Interviewer: The target is ferroxidase from Euplotes crassus.

Target sequence: MLANKRLLLKTLSARSAFFFCSIPSDKDLPMSKYHEISDHFLESLCEQFEAIDQSEIDDVILSQGVLRIDLADEKSTYIINKQSPNKQIWLSSPMSGPYRFDLDLESNKWVGKGEDCILDLLSKELSEWTGEEVQFVYENDLL

Starting nanobody, numbered sequentially along the chain: EVQLVESGGGLVQAGGSLRLSCVASGIDISDDMLAWYRQPPGNERDWVATIGLGVNNYADSVKGRFTVSRDNAKNTLYLQMNSLEPEDTATYYCWDQPYRIWGQGTLVTVSS

Predicted starting complex, target first:
Amino acid sequence: MLANKRLLLKTLSARSAFFFCSIPSDKDLPMSKYHEISDHFLESLCEQFEAIDQSEIDDVILSQGVLRIDLADEKSTYIINKQSPNKQIWLSSPMSGPYRFDLDLESNKWVGKGEDCILDLLSKELSEWTGEEVQFVYENDLL
Amino acid sequence: EVQLVESGGGLVQAGGSLRLSCVASGIDISDDMLAWYRQPPGNERDWVATIGLGVNNYADSVKGRFTVSRDNAKNTLYLQMNSLEPEDTATYYCWDQPYRIWGQGTLVTVSS
């Protein structure tokens, strides 16, 4: 059951990624496309956090464009949320503070100031937290 | 017209306490993600604390000593600073994440 989910996404995403390559810059991004891409991103990220060992992650909740991840230390919480007026994704890290990310339409990655990617930041911080390698991936990278 | 104004800084002995305030005007900060930063002399701004969406986060250097809070009726963000150390000497800034605005800062000097 779980294996079919990953293989199915791999075979389907090749077709969809070509259509998204024609989307204009983030300043020209239609609001409906922002919602589609950001909602899908948060859903994928939610599943990836849920796959982390339950001894490391206390709870993962996605509701109305807000993804909340409670770490198992009872006091560290990630918040990752949509910010529609700016067409951004925002992060509050319990380890390094707040960030804002814009969608780079050529790569379909959420990038911050200095071109840091949100998933690279989360992978680094969660790897430090767990003591093991944790790698978050964009769903479209399965193409 | 949109402003954040920090206050409550000053000179304090090590081990002392201060409470910083940040009053917003021209915007409603009631549900915003808000943060405190500080800039030690000759250094870059460092993150101190964040409040929003039911979560308070703190930098390791201030955990257990500082408490962030807000009063939505006064449109005000607070930072309670206890057990101050000379390393806490900095200009403290509040920051409103939605509008990307900074206050002018309030200077905290902690003497040994």
């Amino acid at each position: 059951m779980l294996a079919n989910k990953r293989l199915l996404l791999k075979t389907l995403s090749a077709r969809s990624a070509f259509f998204f390559c024609s989307i204009p810059s983030d300043k020209d991004l239609p609001m409906s496309k922002y919602h589609e891409i950001s909602d899908h991103f948060l859903e994928s990220l939610c599943e990836q956090f849920e796959a982390i060992d339950q001894s490391e992650i206390d709870d993962v909740i996605l509701s109305q464009g807000v993804l909340r991840i409670d770490l198992a230390d009872e006091k560290s919480t990630y918040i990752i949320n949509k910010q529609s007026p700016n067409k951004q994704i925002w992060l509050s890290s319990p380890m390094s503070g707040p960030y804002r990310f814009d969608l780079d339409l050529e790569s379909n990655k959420w990038v911050g100031k200095g071109e840091d990617c949100i998933l690279d930041l989360l992978s680094k911080e969660l790897s430090e937290w767990t003591g093991e390698e944790v790698q978050f991936v964009y769903e479209n990278d399965l193409l | 017209e949109v402003q954040l104004v920090e206050s409550g800084g000053g000179l304090v002995q090590a081990g002392g306490s201060l409470r910083l305030s940040c009053v917003a005007s021209g915007i409603d900060i009631s549900d915003d993600m808000l943060a405190w930063y500080r800039q030690p002399p000759g250094n870059e701004r460092d993150w101190v604390a964040t409040i929003g969406l039911g979560v308070n986060n703190y930098a390791d250097s201030v955990k257990g000593r500082f408490t962030v809070s807000r009063d939505n009726a006064k449109n005000t963000l607070y930072l309670q600073m206890n057990s101050l150390e000379p390393e806490d000497t900095a200009t403290y800034y509040c920051w409103d994440q939605p509008y990307r605005i900074w206050g002018q800062g309030t200077l905290v000097t902690v003497s040994s």

Designer: All structures and binding effects here are computed, and would need experiments to confirm them.

Interviewer: What does Gly54Thr do in the binder's CDR2?

Designer: It ranks far lower than the starting design. Gly54 only grazes the target's Arg68, and with threonine the model cannot place the binder reliably. The loop may need glycine's small size or backbone freedom.

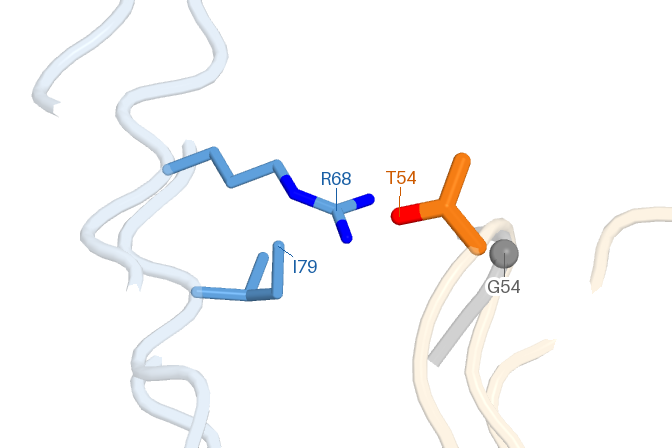
Gly54Thr overlaid on the earlier pose near target Arg68 and Ile79, with the old side chain gray, the new one orange and target residues blue. Each close-up shows one of several predicted models, with close polar atoms joined by dashes; some don't hold up in repeat predictions, and the text doesn't count them.

Interviewer: And Thr50Leu, also in CDR2?

Designer: Predicted binding is greatly reduced. Thr50 lightly brushes the target's Ser92 and Pro98, whereas the leucine mutant has no dependable pose. A larger, nonpolar side chain may not fit beside that serine.

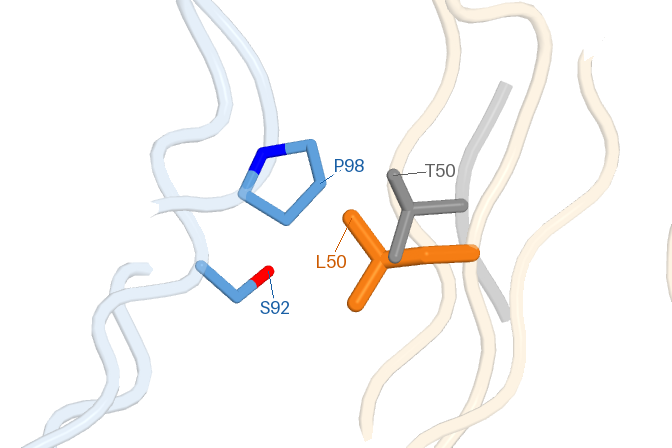
Thr50Leu with target Ser92 and Pro98.

Interviewer: What about Thr50Asn?

Designer: Predicted binding is essentially unchanged. Asparagine replaces threonine's faint contacts with a hydrogen bond to the target's Ser92. A compact polar residue seems acceptable here, but the bond brings no clear benefit, so Thr50 stays.

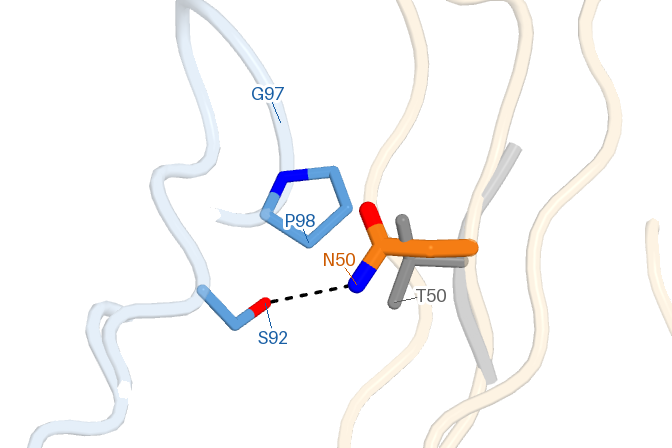
Thr50Asn with target Ser92, Gly97 and Pro98.

Interviewer: How does Ala35Gly fare in CDR1?

Designer: It ranks lower. Ala35 just reaches the target's Pro98, and without its methyl group the pose becomes uncertain. So faint a contact hardly explains that, though glycine might also loosen the binder's own strand.

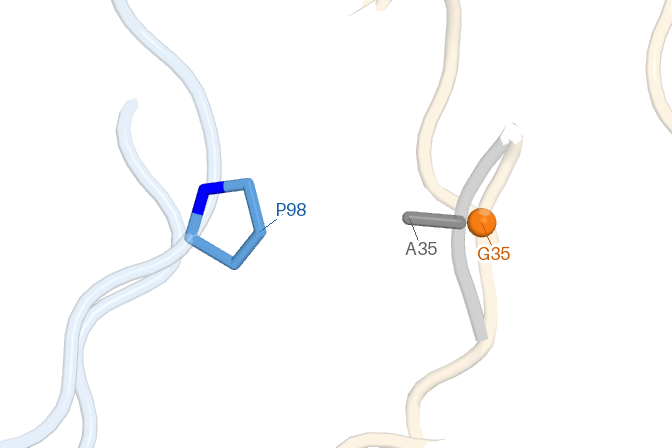
Ala35Gly overlaid on the earlier pose, with target Pro98.

Interviewer: What happens with Asn57His in CDR2?

Designer: This mutant ranks far lower. Asn57 hydrogen bonds to the target's Thr77 backbone and to Ser92, and rests against Pro94 in a loop. Histidine yields no reliable pose, perhaps because its ring cannot reproduce the amide's bonding geometry.

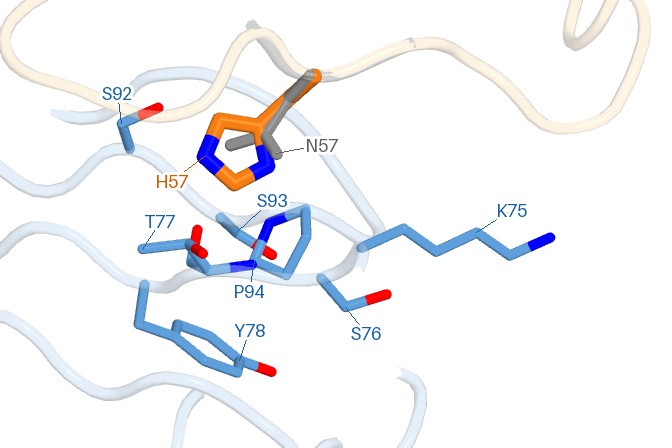
Asn57His overlaid on the earlier pose, with target residues including Thr77, Ser92 and Pro94.

Interviewer: And Val55Leu in the same loop?

Designer: Predicted binding is sharply reduced. Val55 sits against Thr77 and Ile79 on a target strand, while leucine leaves the binder without a convincing placement. Both are hydrophobic, so the shorter, beta-branched shape probably matters.

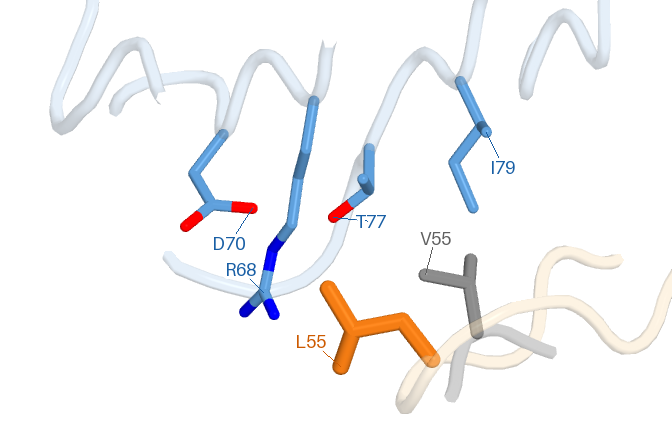
Val55Leu with target Arg68, Asp70, Thr77 and Ile79.

Interviewer: What does Gln97Leu do in CDR3?

Designer: Predicted binding is improved, making this the incumbent. Gln97 lies against the target's Trp90, hydrogen bonds to its Tyr99 backbone, and bonds through its own backbone to the target's Arg100. Leucine gives up the Tyr99 bond, keeps the rest and adds packing against that arginine. The site apparently does not need glutamine's amide, though the added packing may not be what helps.

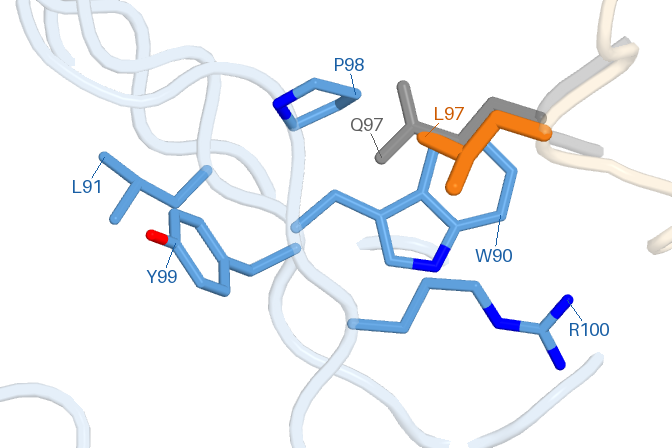
Gln97Leu with target residues including Trp90, Tyr99 and Arg100.

Interviewer: With Leu97 in place, how about Asn57Asp?

Designer: It ranks far below the incumbent. No trustworthy pose remains to preserve asparagine's contacts with the target's Thr77, Ser92 and Pro94. Aspartate has nearly the same shape but is charged and cannot donate a side-chain hydrogen bond, which a backbone carbonyl partner would need.

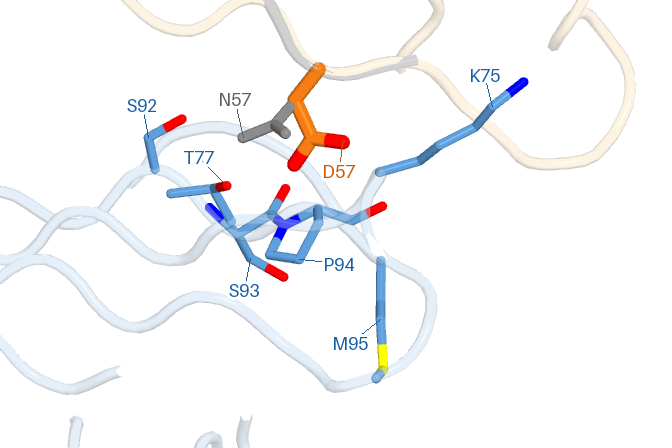
Asn57Asp overlaid on the earlier pose, with target residues including Thr77, Ser92 and Pro94.

Interviewer: What about Arg100Glu in the binder's CDR3?

Designer: That ranks higher and becomes the incumbent. The binder's Arg100 lies against the target's own Arg100, putting positive charges close together. Glutamate keeps the packing and forms a salt bridge, so the gain likely comes from turning repulsion into attraction.

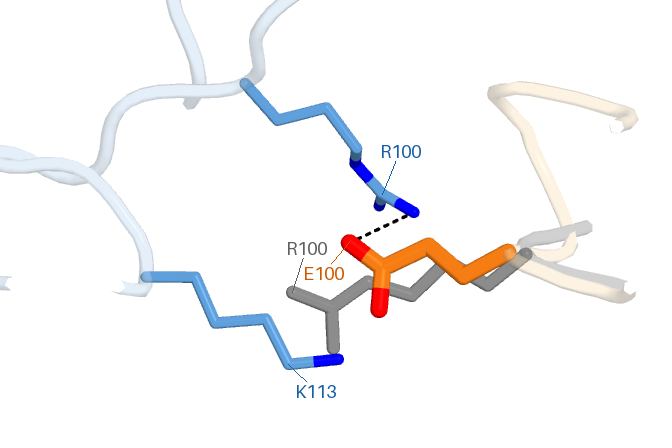
Binder Arg100Glu with target Arg100 and Lys113.

Interviewer: Carrying Leu97 and Glu100, what does Asn57Gln do?

Designer: Predicted binding is reduced. Glutamine retains the hydrogen bonds to the target's Thr77 backbone and Ser92, along with the Pro94 packing, so the contacts do not explain the drop. Its extra length may make the same arrangement more strained.

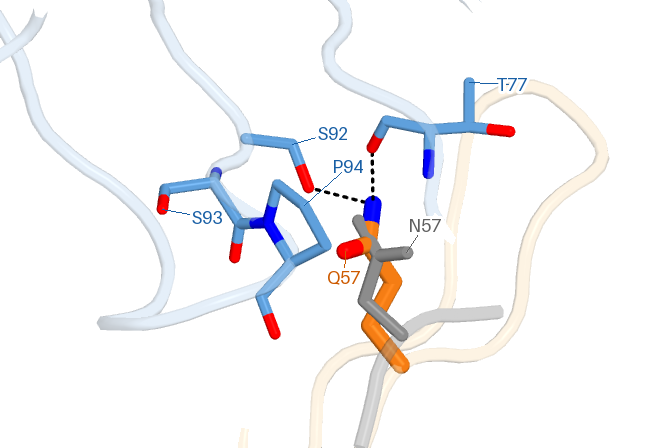
Asn57Gln with target Thr77, Ser92, Ser93 and Pro94.

Interviewer: How does Gly52Tyr fare in CDR2?

Designer: It ranks higher and is the new incumbent. Gly52 has no persistent target contact, whereas tyrosine lies against the target's Ile79 and Asn81 and hydrogen bonds to Asn81. The binder's Met33 also gains packing on the target's Trp90, Leu91 and Pro98. The ring plausibly fills unused space over the strands and helps seat its neighbor.

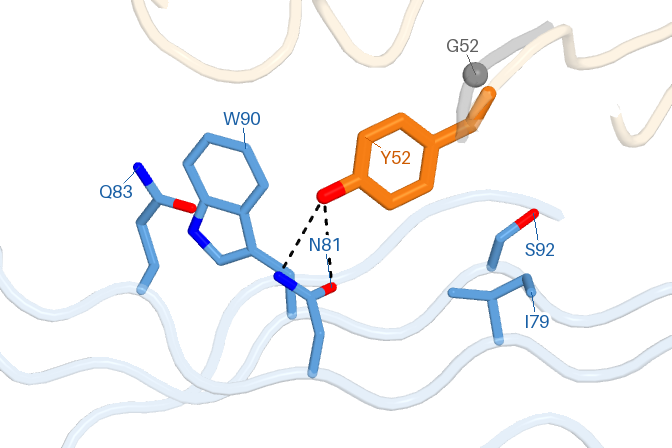
Gly52Tyr with target Ile79, Asn81, Gln83, Trp90 and Ser92.

Interviewer: And from there, Tyr52Met?

Designer: Predicted binding is greatly reduced. Methionine still covers the target's Ile79 and Asn81 and also reaches Trp90 and Ser92, while the binder's Leu53 picks up the target's Val66. But the hydrogen bond to Asn81 disappears. Broader contact seems a poor substitute for tyrosine's rigid ring and polar tip.

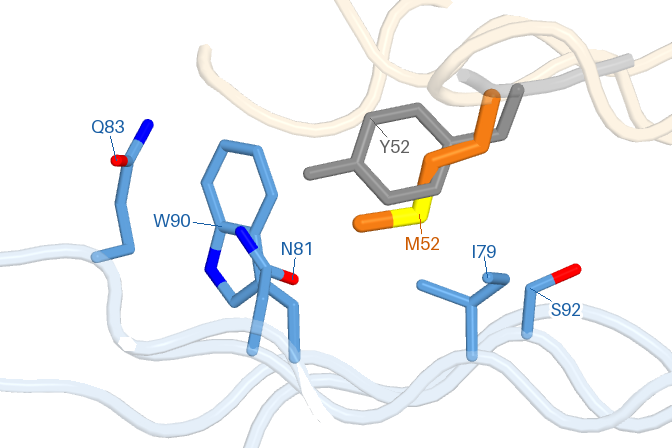
Tyr52Met with target Ile79, Asn81, Gln83, Trp90 and Ser92.

Interviewer: What does Leu97Ser do?

Designer: It ranks about level with the incumbent, which keeps Leu97. Serine loses leucine's packing on the target's Arg100 but retains the backbone hydrogen bond to it and the contact with Trp90. That suggests hydrophobic bulk is not essential here.

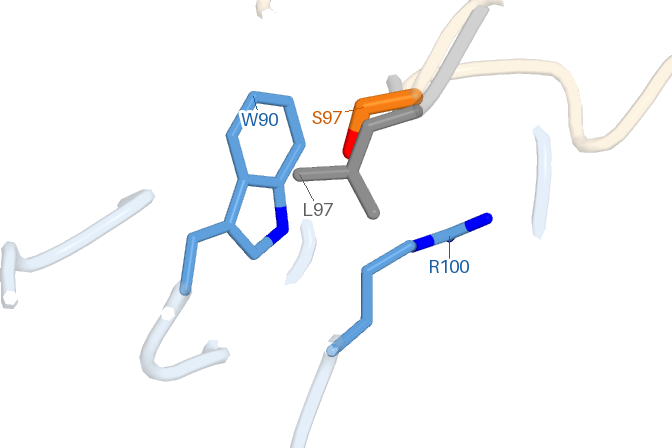
Leu97Ser, with the old binder overlaid on the new pose, near target Trp90 and Arg100.

Interviewer: What about Met33Lys in CDR1?

Designer: This one ranks far lower. Met33 nestles against the target's Trp90, Leu91, Ser92 and Pro98. Lysine keeps the Trp90 and Pro98 packing and hydrogen bonds to Ser92 and the Leu91 backbone. However, the binder's Ala35 and Tyr37 lose the target's Pro98, and its Tyr52 trades Ile79 for Trp90. Burying a charge in this largely nonpolar patch probably costs more than the new bonds repay.

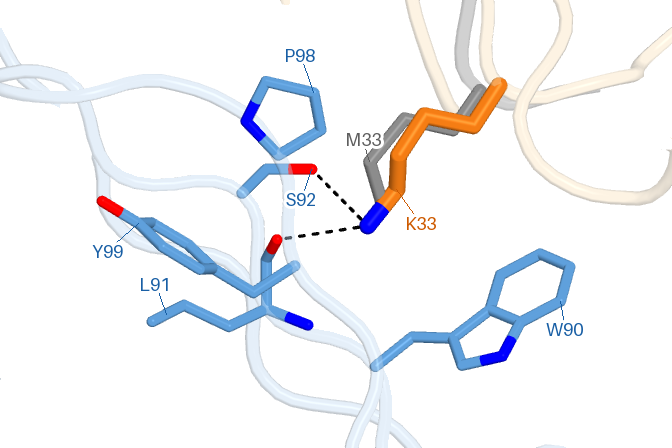
Met33Lys with target Trp90, Leu91, Ser92, Pro98 and Tyr99.

Interviewer: And Asn56Asp in CDR2?

Designer: Predicted binding is about unchanged, so Asn56 stays. Asparagine only skims the target's Lys75, in a loop, and aspartate makes no lasting contact. An opposite charge nearby does not guarantee a salt bridge.

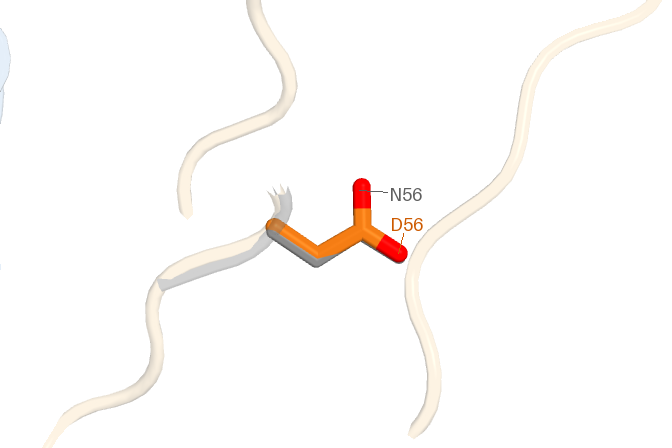
Asn56Asp, with no target residue close enough to be drawn.

Interviewer: How does Leu97Asp fare?

Designer: It ranks far lower. Aspartate keeps the contact with the target's Trp90 and forms a salt bridge with its Arg100, but loses leucine's packing and backbone hydrogen bond to that arginine. Since serine keeps the bond and is tolerated, the likely trouble is losing it, or placing a charge against the tryptophan.

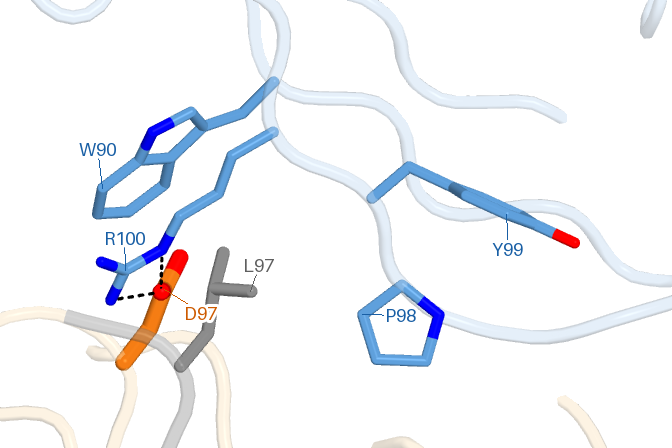
Leu97Asp with target Trp90, Pro98, Tyr99 and Arg100.

Interviewer: What happens with Tyr52Asn?

Designer: Predicted binding is reduced. Asparagine only brushes the target's Ile79, Asn81 and Ser92, without tyrosine's hydrogen bond. The binder's Leu53 gains contact with the target's Val66 and Asn81, but Met33 loses the target's Leu91 and Ala35 loses its Pro98. Polarity without the ring's reach appears insufficient.

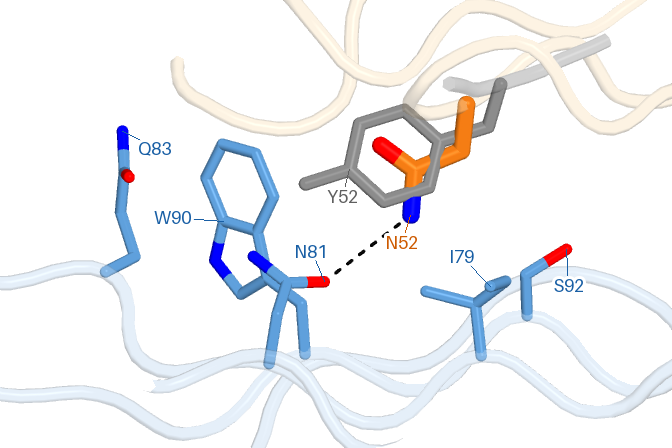
Tyr52Asn with target Ile79, Asn81, Gln83, Trp90 and Ser92.

Interviewer: And Asn56Gln?

Designer: Its rank is about the same, and the incumbent stands. Asparagine's glancing contact with the target's Lys75 goes, and glutamine finds no steady partner. As with aspartate, this suggests the position lies outside the working interface.

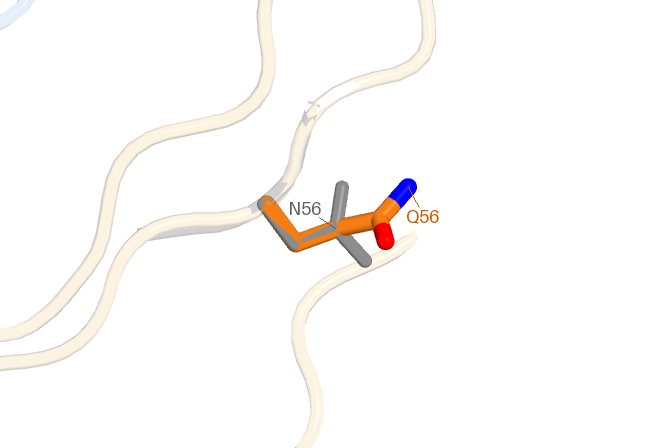
Asn56Gln, with no target residue close enough to be drawn.

Interviewer: Which design is best overall?

Designer: The one carrying Gly52Tyr, Gln97Leu and Arg100Glu. It ranks far higher than the start, and its interface is predicted with confidence.

Final sequence: EVQLVESGGGLVQAGGSLRLSCVASGIDISDDMLAWYRQPPGNERDWVATIYLGVNNYADSVKGRFTVSRDNAKNTLYLQMNSLEPEDTATYYCWDLPYEIWGQGTLVTVSS

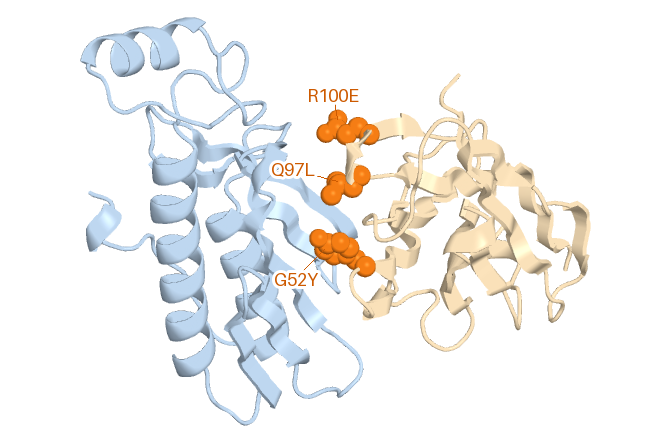
The final complex, with the target pale blue, the binder pale orange and the side chains that differ from the start as orange spheres.

Interviewer: So what does this target want from a binder?

Designer: The predictions favor close, uncharged coverage of its strands. The binder's Met33 covers the target's Trp90, Leu91, Ser92 and Pro98, with Ala35 and framework Tyr37 also meeting that proline. Framework Trp47 lies along the target's stretch from Pro94 to Pro98.

In CDR2, they favor tyrosine at 52 to cover the target's Ile79 and hydrogen bond to Asn81, valine at 55 against Thr77 and Ile79, and asparagine at 57 to link the Thr77 backbone and Ser92. Position 54 does better as glycine, position 50 accepts threonine or asparagine, and position 56 tolerates the polar changes tried.

In CDR3, leucine or serine suits position 97. Leu97 and the binder's Pro98 both rest on the target's Trp90 and bond through their backbones to its Arg100. Glutamate is favored at binder position 100, forming salt bridges with the target's Arg100 and Lys113 in the final model.

The predictions argue against extra bulk at binder positions 54, 55 and 57, leucine at 50, glycine at 35, lysine at 33, aspartate at 57 or 97, and a positive charge facing the target's Arg100. A new hydrogen bond or salt bridge is no assurance of a better design when it disturbs the surrounding fit.